Biochemist: The target is a DNA-binding transcriptional regulator of the MerR family, and the binder is a nanobody. The site is chemically mixed: greasy side chains sit beside acidic ones, with threonines and arginines around them. A binder has to bury nonpolar surface there and still satisfy the charges. These are the starting sequences, with residues counted straight along each chain rather than by an antibody scheme.

Target: MRIGELATRTGASVRSIRYYESQGLLEANRTSSGQRVFDARAVERVALIRRLLDAGLGSRAILDVLPCLTDPTLRTPYLARRLGEERARILAEADQLTRTAAALERVIVDLAAVPEKIPSDRQGIEP

Starting nanobody: DVQLQASGGGSVQAGGSLRLSCVASQNVFSGAWVGWYRQVPGSQRERVALIHHDFTNYAGSVEGRFTISRDNAKNSIYLQMNNLKPEDSAVYYCRAKRYHDYWGQGTQVTVSS

Folding the sequences together gives this model.
């Protein structure tokens, strides 16, 4: 199928499909005239790529795990370990964001604890 | 076309060692799932060893005796086979898979008792 049909069938934009190809996640065959065509399995492959992107995996991680997900002859503990590493990365980022938010809350609390002052250098009695 | 050429097979006595090599005509091993498989006539091809980046996996029957390695600069992968047993006799095939699946033509290993 041509790239436009693949886009229609998967709900992905043509731009996204070209991006997946540029990252090595998807490959087109070429006709004798040089036109890009995709085999029938490309629909499921694009759908899988999109699910993994939605789960927060970057293109490099997806490239590492896709063969394991689609080919039972590559089943090893690697898939679970690699996905576990990505989950741990995501959890560490969440923890960092939580700490950042807590640090800002302390700033907010500190500002609320500082009493408002009338500008004292021009107030009333001078030495 | 990508071609994988396996070599280094031969005949050896039980307890001996062999080193298999597989050379690719193009850089297909970098970032790929790469492995060695073996087949005895009349049986299904079985996985012997896999490597992907720094991850390795071995069939239980060869663990501790066989070591897979990769040299991306030479477009080559290797299988060091130590303490060989008669049951290791088979045709050994190298494989590289990313999007496409590439297989070598095989090299015969024969281990006599």

Structural biologist: One caution first: every structure and every verdict on binding here is computed, and nothing has been measured. Each variant is compared with the parent sequence, meaning the best-ranked design up to that point.

Biochemist: Start in CDR1 of the nanobody. What does W33F do?

Structural biologist: Predicted affinity falls, so the parent sequence stays. In the parent, binder W33 hydrogen-bonds to the backbone of target D64 and packs against P67, C68, L74 and Y78. The model cannot place F33 with confidence. Phenylalanine is smaller and has no polar group to keep that hydrogen bond, which probably matters here.

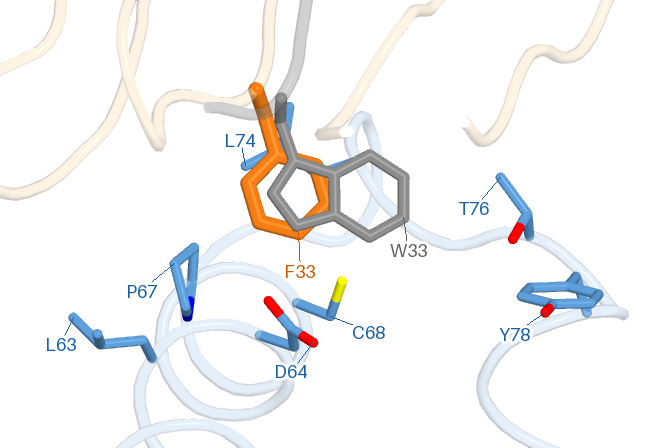
Close-up of W33F with target residues D64, P67, C68, L74 and Y78; the old side chain is gray, the new one orange and the target blue. The close-ups each come from a single predicted structure, whose polar contacts are dashed; only those that persist from model to model count as bonds in the text.

Biochemist: And F55Q, in CDR2?

Structural biologist: This variant scores below the parent sequence and is not kept. F55 lies against the target's T76, Y78 and R81, while Q55 has no reliably modelled position. Swapping an aromatic ring for a polar amide likely gives up nonpolar contact.

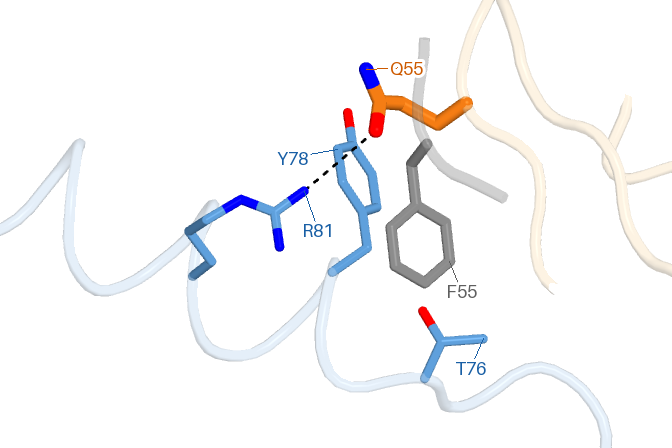
Close-up of F55Q with target residues T76, Y78 and R81.

Biochemist: N57D, also in CDR2, adds a negative charge. What happens?

Structural biologist: Predicted affinity is essentially unchanged, and the parent sequence stays. N57 packs on target T76; D57 makes only faint contact with T76 and P77. Neither neighbor is charged, so the new charge may have little to gain or lose.

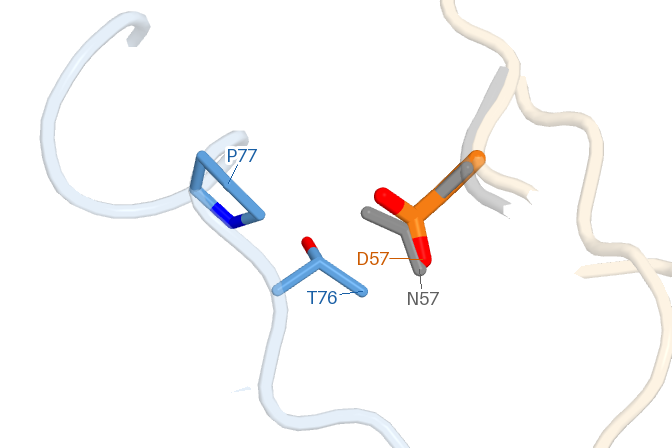
Close-up of N57D with target residues T76 and P77.

Biochemist: Now a double variant, F55Q/Y99F, joining CDR2 to CDR3.

Structural biologist: It is predicted to bind worse than the parent sequence, which is retained. Besides the F55 contacts, the parent has Y99 packing on the target's L26, E27 and R45. Neither replacement is confidently placed. F55Q alone also scores lower, so this pair cannot tell us what Y99F contributes.

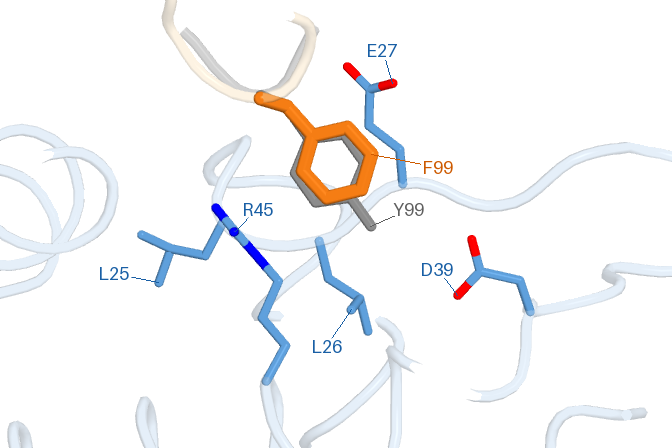
Close-up of Y99F, from the double variant, with target residues L26, E27, D39 and R45.

Biochemist: Another pair, H53A/H100N, in CDR2 and CDR3?

Structural biologist: The modelled interface improves, and both mutations are carried forward. H53 hydrogen-bonds to target D64, and A53 has no lasting contact to replace that. N100 keeps the hydrogen bond that H100 makes to E27, and the neighboring Y99 gains one to D39. The gain may owe something to that new bond, but the two mutations are never separated, so neither can claim the credit.

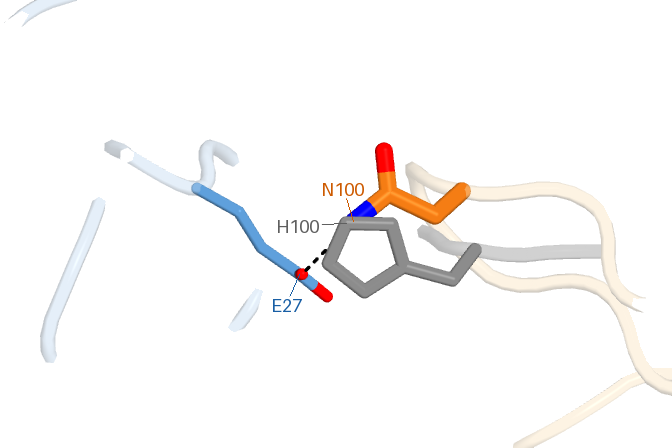
Close-up of H100N, from the double variant, with target residue E27.

Biochemist: With those in the parent sequence, try K97I in CDR3. That removes a positive charge.

Structural biologist: Predicted affinity rises, and I97 joins the parent sequence. K97 forms a salt bridge with target D71 and packs on D71 and L74; I97 keeps only the L74 packing. Binder Y37, in the framework, now packs on T73 and hydrogen-bonds to its side chain instead of its backbone. A nonpolar side chain probably suits L74 better, and R95 still pairs with D71.

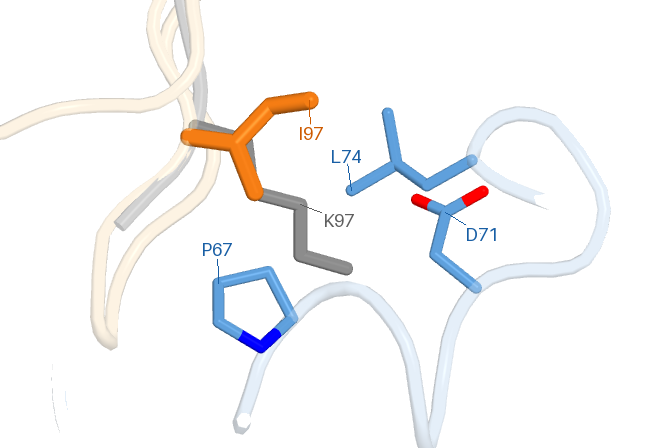
Close-up of K97I with target residues P67, D71 and L74.

Biochemist: Next door, R98Y?

Structural biologist: This variant scores above the parent sequence and replaces it. The contacts don't explain why: R98 only grazes target E27, and so does Y98. Arginine's charge is opposite to that of E27, so losing it might have been expected to hurt. The prediction says otherwise, and the reason remains open.

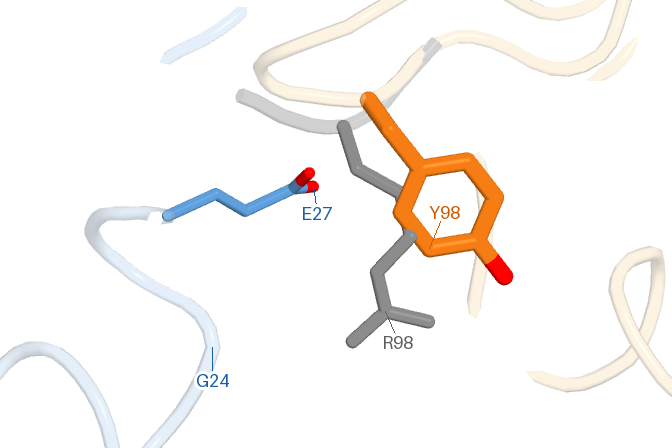
Close-up of R98Y with target residues G24 and E27.

Biochemist: L50Y puts a ring into CDR2. How does it fare?

Structural biologist: The modelled interface deteriorates sharply, and L50 stays in the parent sequence. L50 packs on target L74, one nonpolar side chain against another. Y50 has no dependable placement. Tyrosine is larger and carries a hydroxyl, so it may not fit where leucine does.

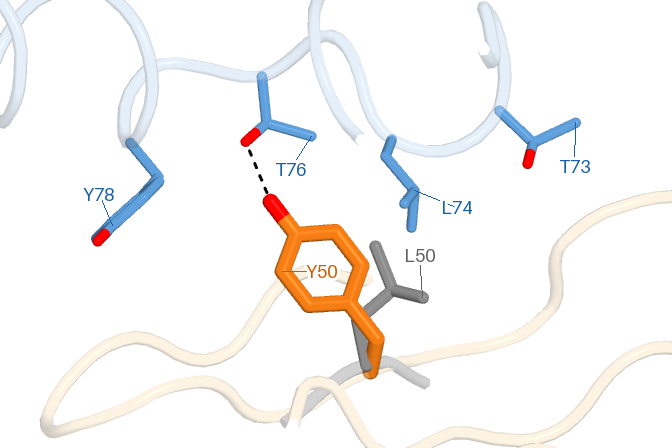
Close-up of L50Y with target residues T73, L74, T76 and Y78.

Biochemist: Back to position 55. F55I keeps the side chain nonpolar.

Structural biologist: Predicted affinity falls by a large margin, so F55 remains. In the current parent, F55 packs on target T76 and Y78; I55 is not confidently positioned. Since isoleucine is nonpolar too, greasiness alone seems insufficient, and the aromatic ring itself appears to count.

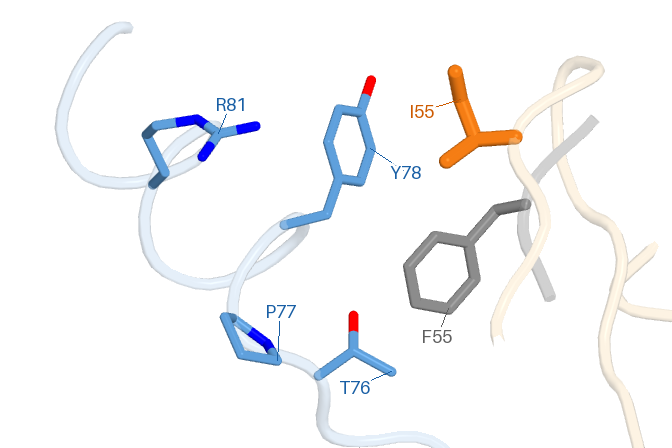
Close-up of F55I with target residues T76, P77, Y78 and R81.

Biochemist: R95H, in CDR3, swaps one basic side chain for another.

Structural biologist: It is expected to reduce affinity greatly, and the parent sequence is unchanged. R95 makes a salt bridge with target D71 and a hydrogen bond to T73. H95 holds no stable contact, and the T73 contacts of Y37 and the T73 packing of R47 disappear as well. Histidine is shorter and often uncharged near neutral pH, so it is probably a poor partner for D71.

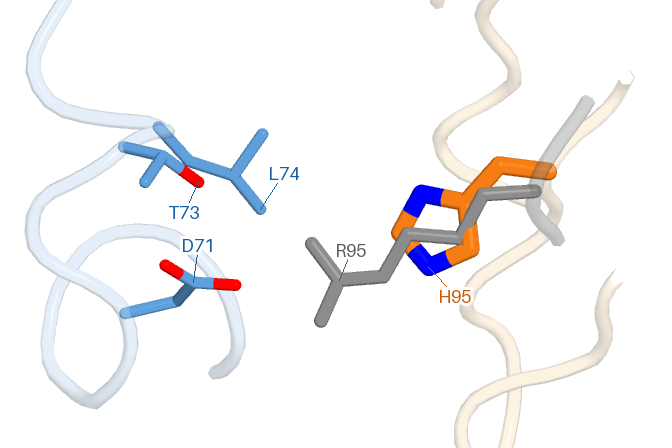
Close-up of R95H with target residues D71, T73 and L74.

Biochemist: W33V, then, with a small aliphatic side chain in CDR1?

Structural biologist: This one scores far below the parent sequence, and W33 is kept. The tryptophan still has its hydrogen bond to the D64 backbone and its packing on P67, C68, L74 and Y78. V33 has no trustworthy pose. Valine is much smaller and wholly nonpolar, so it likely can neither cover that surface nor make the hydrogen bond.

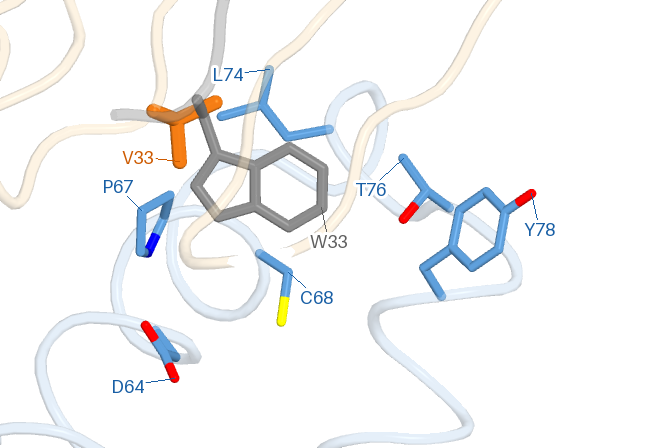
Close-up of W33V with target residues D64, P67, C68, L74 and Y78.

Biochemist: F55L is another aliphatic choice in CDR2. Does leucine fare differently from isoleucine?

Structural biologist: No, it too is predicted to bind far worse than the parent sequence, which carries on. The contacts with T76 and Y78 are again at stake, and L55 is not placed with confidence. Leucine is nonpolar but not aromatic, which fits the inference drawn from isoleucine.

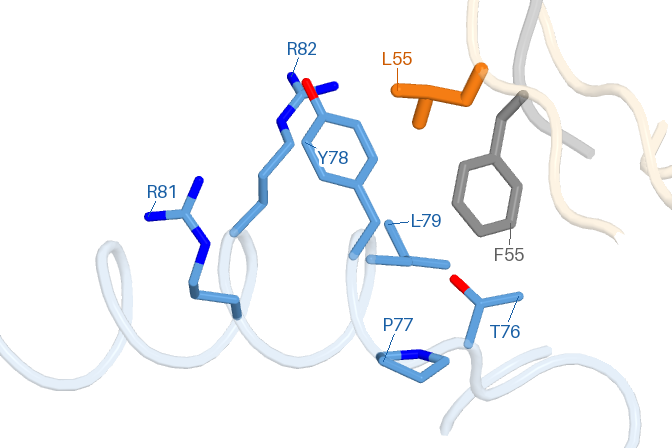
Close-up of F55L with target residues T76, P77, Y78 and R81.

Biochemist: What about W33Y/R95N, which touches CDR1 and CDR3 together?

Structural biologist: Predicted affinity drops steeply, and neither mutation is kept. The parent's W33 contacts and R95's salt bridge with D71 are both exposed to change, and neither new side chain has a confident position. Asparagine has no charge to offer D71, which may be part of the loss. The pair cannot show how much of it belongs to tyrosine.

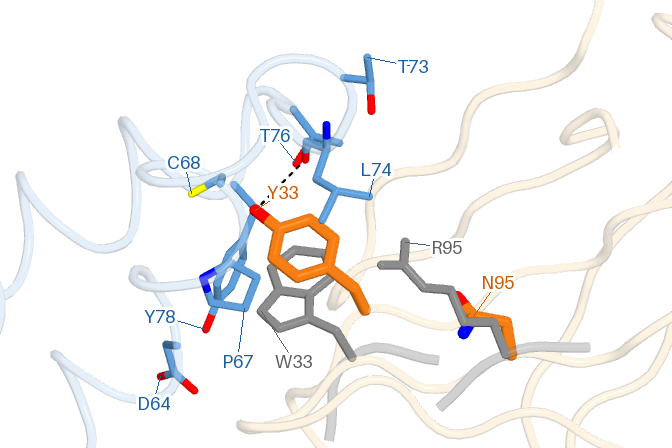
Close-up of W33Y/R95N with target residues D64, P67, C68, T73, L74 and Y78.

Biochemist: W33F/H52L pairs CDR1 with CDR2.

Structural biologist: The modelled interface is much poorer, so the parent sequence holds. H52 hydrogen-bonds to target D64 and Y78 and packs on Y78. Leucine cannot form side-chain hydrogen bonds, a likely cost, and neither F33 nor L52 is reliably placed. W33F alone already scores lower in the starting design, so the share due to H52L is unknown.

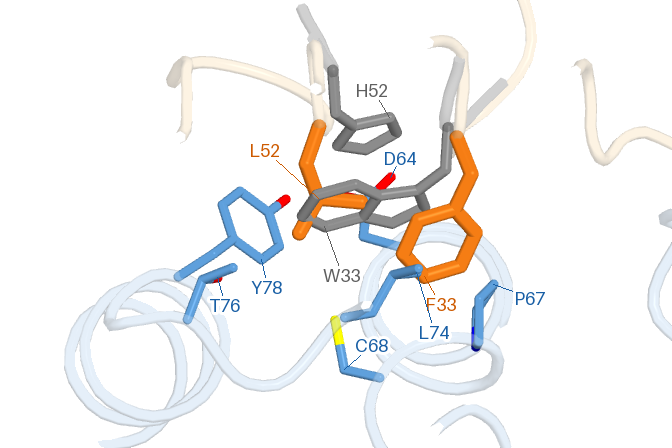
Close-up of W33F/H52L, laid onto the earlier design's pose, with target residues D64, P67, C68, L74 and Y78.

Biochemist: Y99Q, in CDR3, keeps a polar group but drops the ring.

Structural biologist: It scores far below the parent sequence, and Y99 stays. By now Y99 packs on the target's L26, E27, D39, R41 and R45. Its side chain hydrogen-bonds to D39 and to the backbone of A42, and its own backbone hydrogen-bonds to R41. Q99 merely packs on G24. N100 loses its bond to R41, while H52 gains packing on D64 and I97 on P67. Those gains evidently do not compensate, probably because glutamine lacks the aromatic surface.

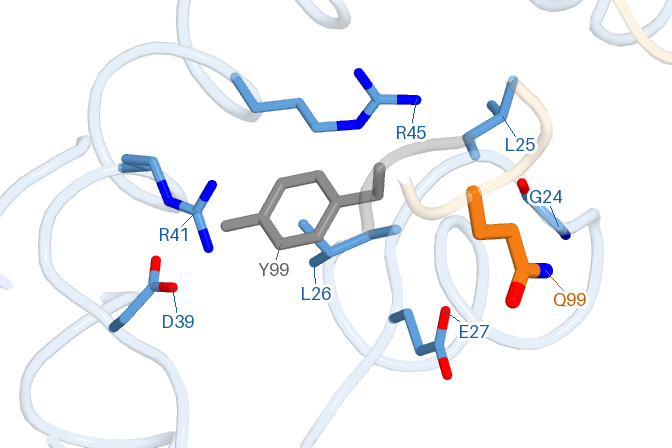
Close-up of Y99Q with target residues G24, L26, E27, D39, R41 and R45.

Biochemist: Now Y99F by itself, which keeps the ring and drops the hydroxyl.

Structural biologist: Predicted affinity again falls heavily, and the parent sequence remains. F99 still packs on target L26 and E27, but the other Y99 contacts are gone, as are N100's bond to R41 and R47's packing on T73. Y98 picks up packing on L63. Here the mutation is isolated, and the inference is that the hydroxyl matters as well as the ring.

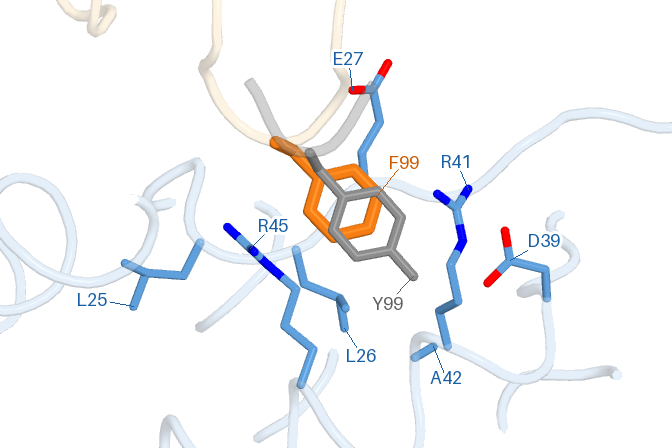
Close-up of Y99F with target residues L26, E27, D39, R41, A42 and R45.

Biochemist: W33F/I97S, in CDR1 and CDR3?

Structural biologist: It is predicted to bind far worse, and both parent residues stay. W33 has the contacts already described, and I97 packs on target L74. Neither F33 nor S97 is modelled with confidence. Serine is small and polar, so it probably offers L74 little, but this pair does not isolate its effect.

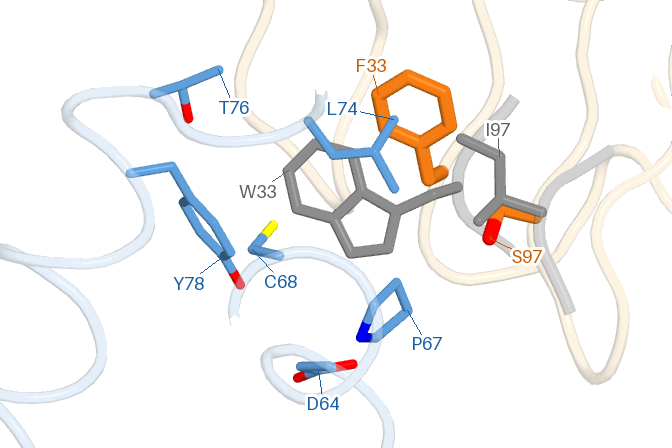
Close-up of W33F/I97S with target residues D64, P67, C68, L74 and Y78.

Biochemist: F55G removes the CDR2 side chain altogether.

Structural biologist: The modelled interface deteriorates badly, and F55 is retained. Glycine has no side chain to pack on target T76 and Y78, and the model is unsure where residue 55 sits. Lost nonpolar contact is the simplest reading.

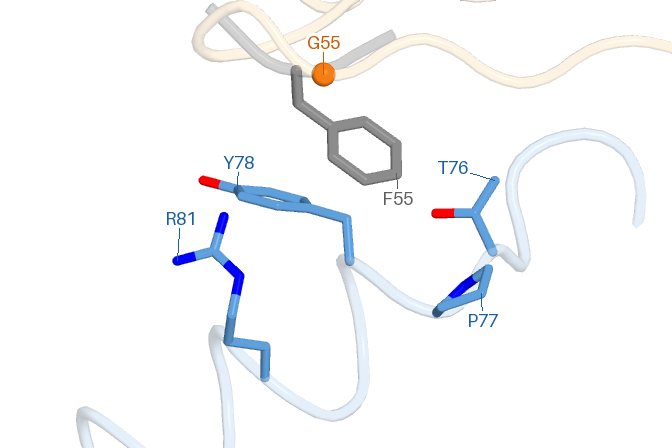
Close-up of F55G with target residues T76, P77, Y78 and R81.

Biochemist: And Y98V, in CDR3?

Structural biologist: It is expected to reduce affinity, though less drastically, so Y98 stays. Y98's slight contact with target E27 vanishes. Y99, alongside it, loses its packing on D39 and its bond to the A42 backbone. Perhaps Y98 helps indirectly by supporting Y99, but that is tentative.

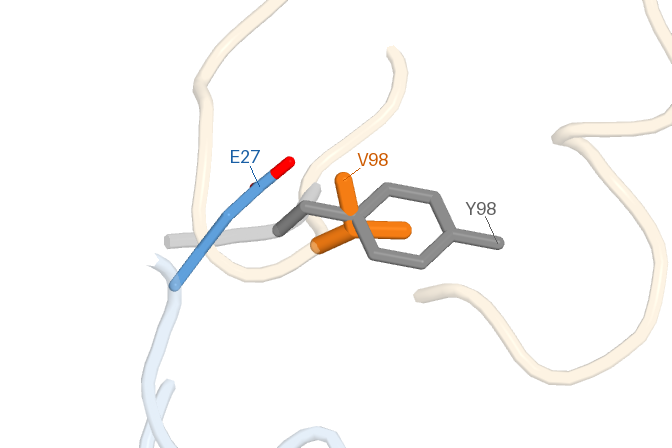
Close-up of Y98V with target residue E27.

Biochemist: Which sequence does that leave as the best overall?

Structural biologist: The parent sequence carrying H53A, H100N, K97I and R98Y. It scores far above the starting design, with moderate confidence in its predicted interface.

Final nanobody: DVQLQASGGGSVQAGGSLRLSCVASQNVFSGAWVGWYRQVPGSQRERVALIHADFTNYAGSVEGRFTISRDNAKNSIYLQMNNLKPEDSAVYYCRAIYYNDYWGQGTQVTVSS

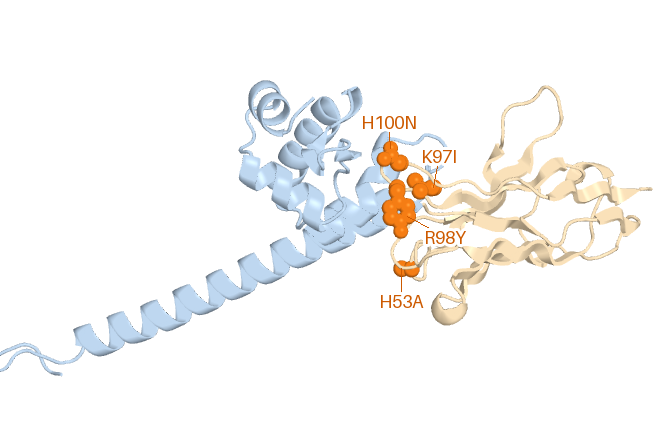
The whole final complex, with the target pale blue, the binder pale orange and the side chains that differ from the start shown as orange spheres.

Biochemist: So what does this target want from a binder?

Structural biologist: The predictions favor aromatic anchors at three binder positions. W33 covers P67, C68, L74 and Y78 and bonds to the D64 backbone; every variant that replaces it scores lower, though tyrosine was tried only alongside R95N. F55 faces T76 and Y78, where glutamine, isoleucine, leucine and glycine all do worse. Y99 seems to need both ring and hydroxyl to serve L26, E27, D39 and the region around R41.

Biochemist: And between those anchors?

Structural biologist: They favor nonpolar side chains facing L74: leucine at 50 over tyrosine, and isoleucine at 97 over lysine. Near D71, they favor arginine at 95; histidine does much worse, and asparagine fails in a pair. Tyrosine at 98 outranks arginine and valine, for reasons the contacts leave unclear. Position 57 tolerates aspartate. Alanine at 53 and asparagine at 100 are favored only as a pair. H52 bonds to D64 and Y78, and D54 forms a salt bridge with R81, so both look worth keeping, but neither has been tested alone.

Biochemist: What should a designer avoid?

Structural biologist: The predictions warn against shrinking W33, trading F55 for an aliphatic or polar side chain, stripping the hydroxyl from Y99, and giving up the positive charge that faces D71 at position 95. They also suggest that an extra salt bridge, like the one K97 made, can be worth less than a good nonpolar fit.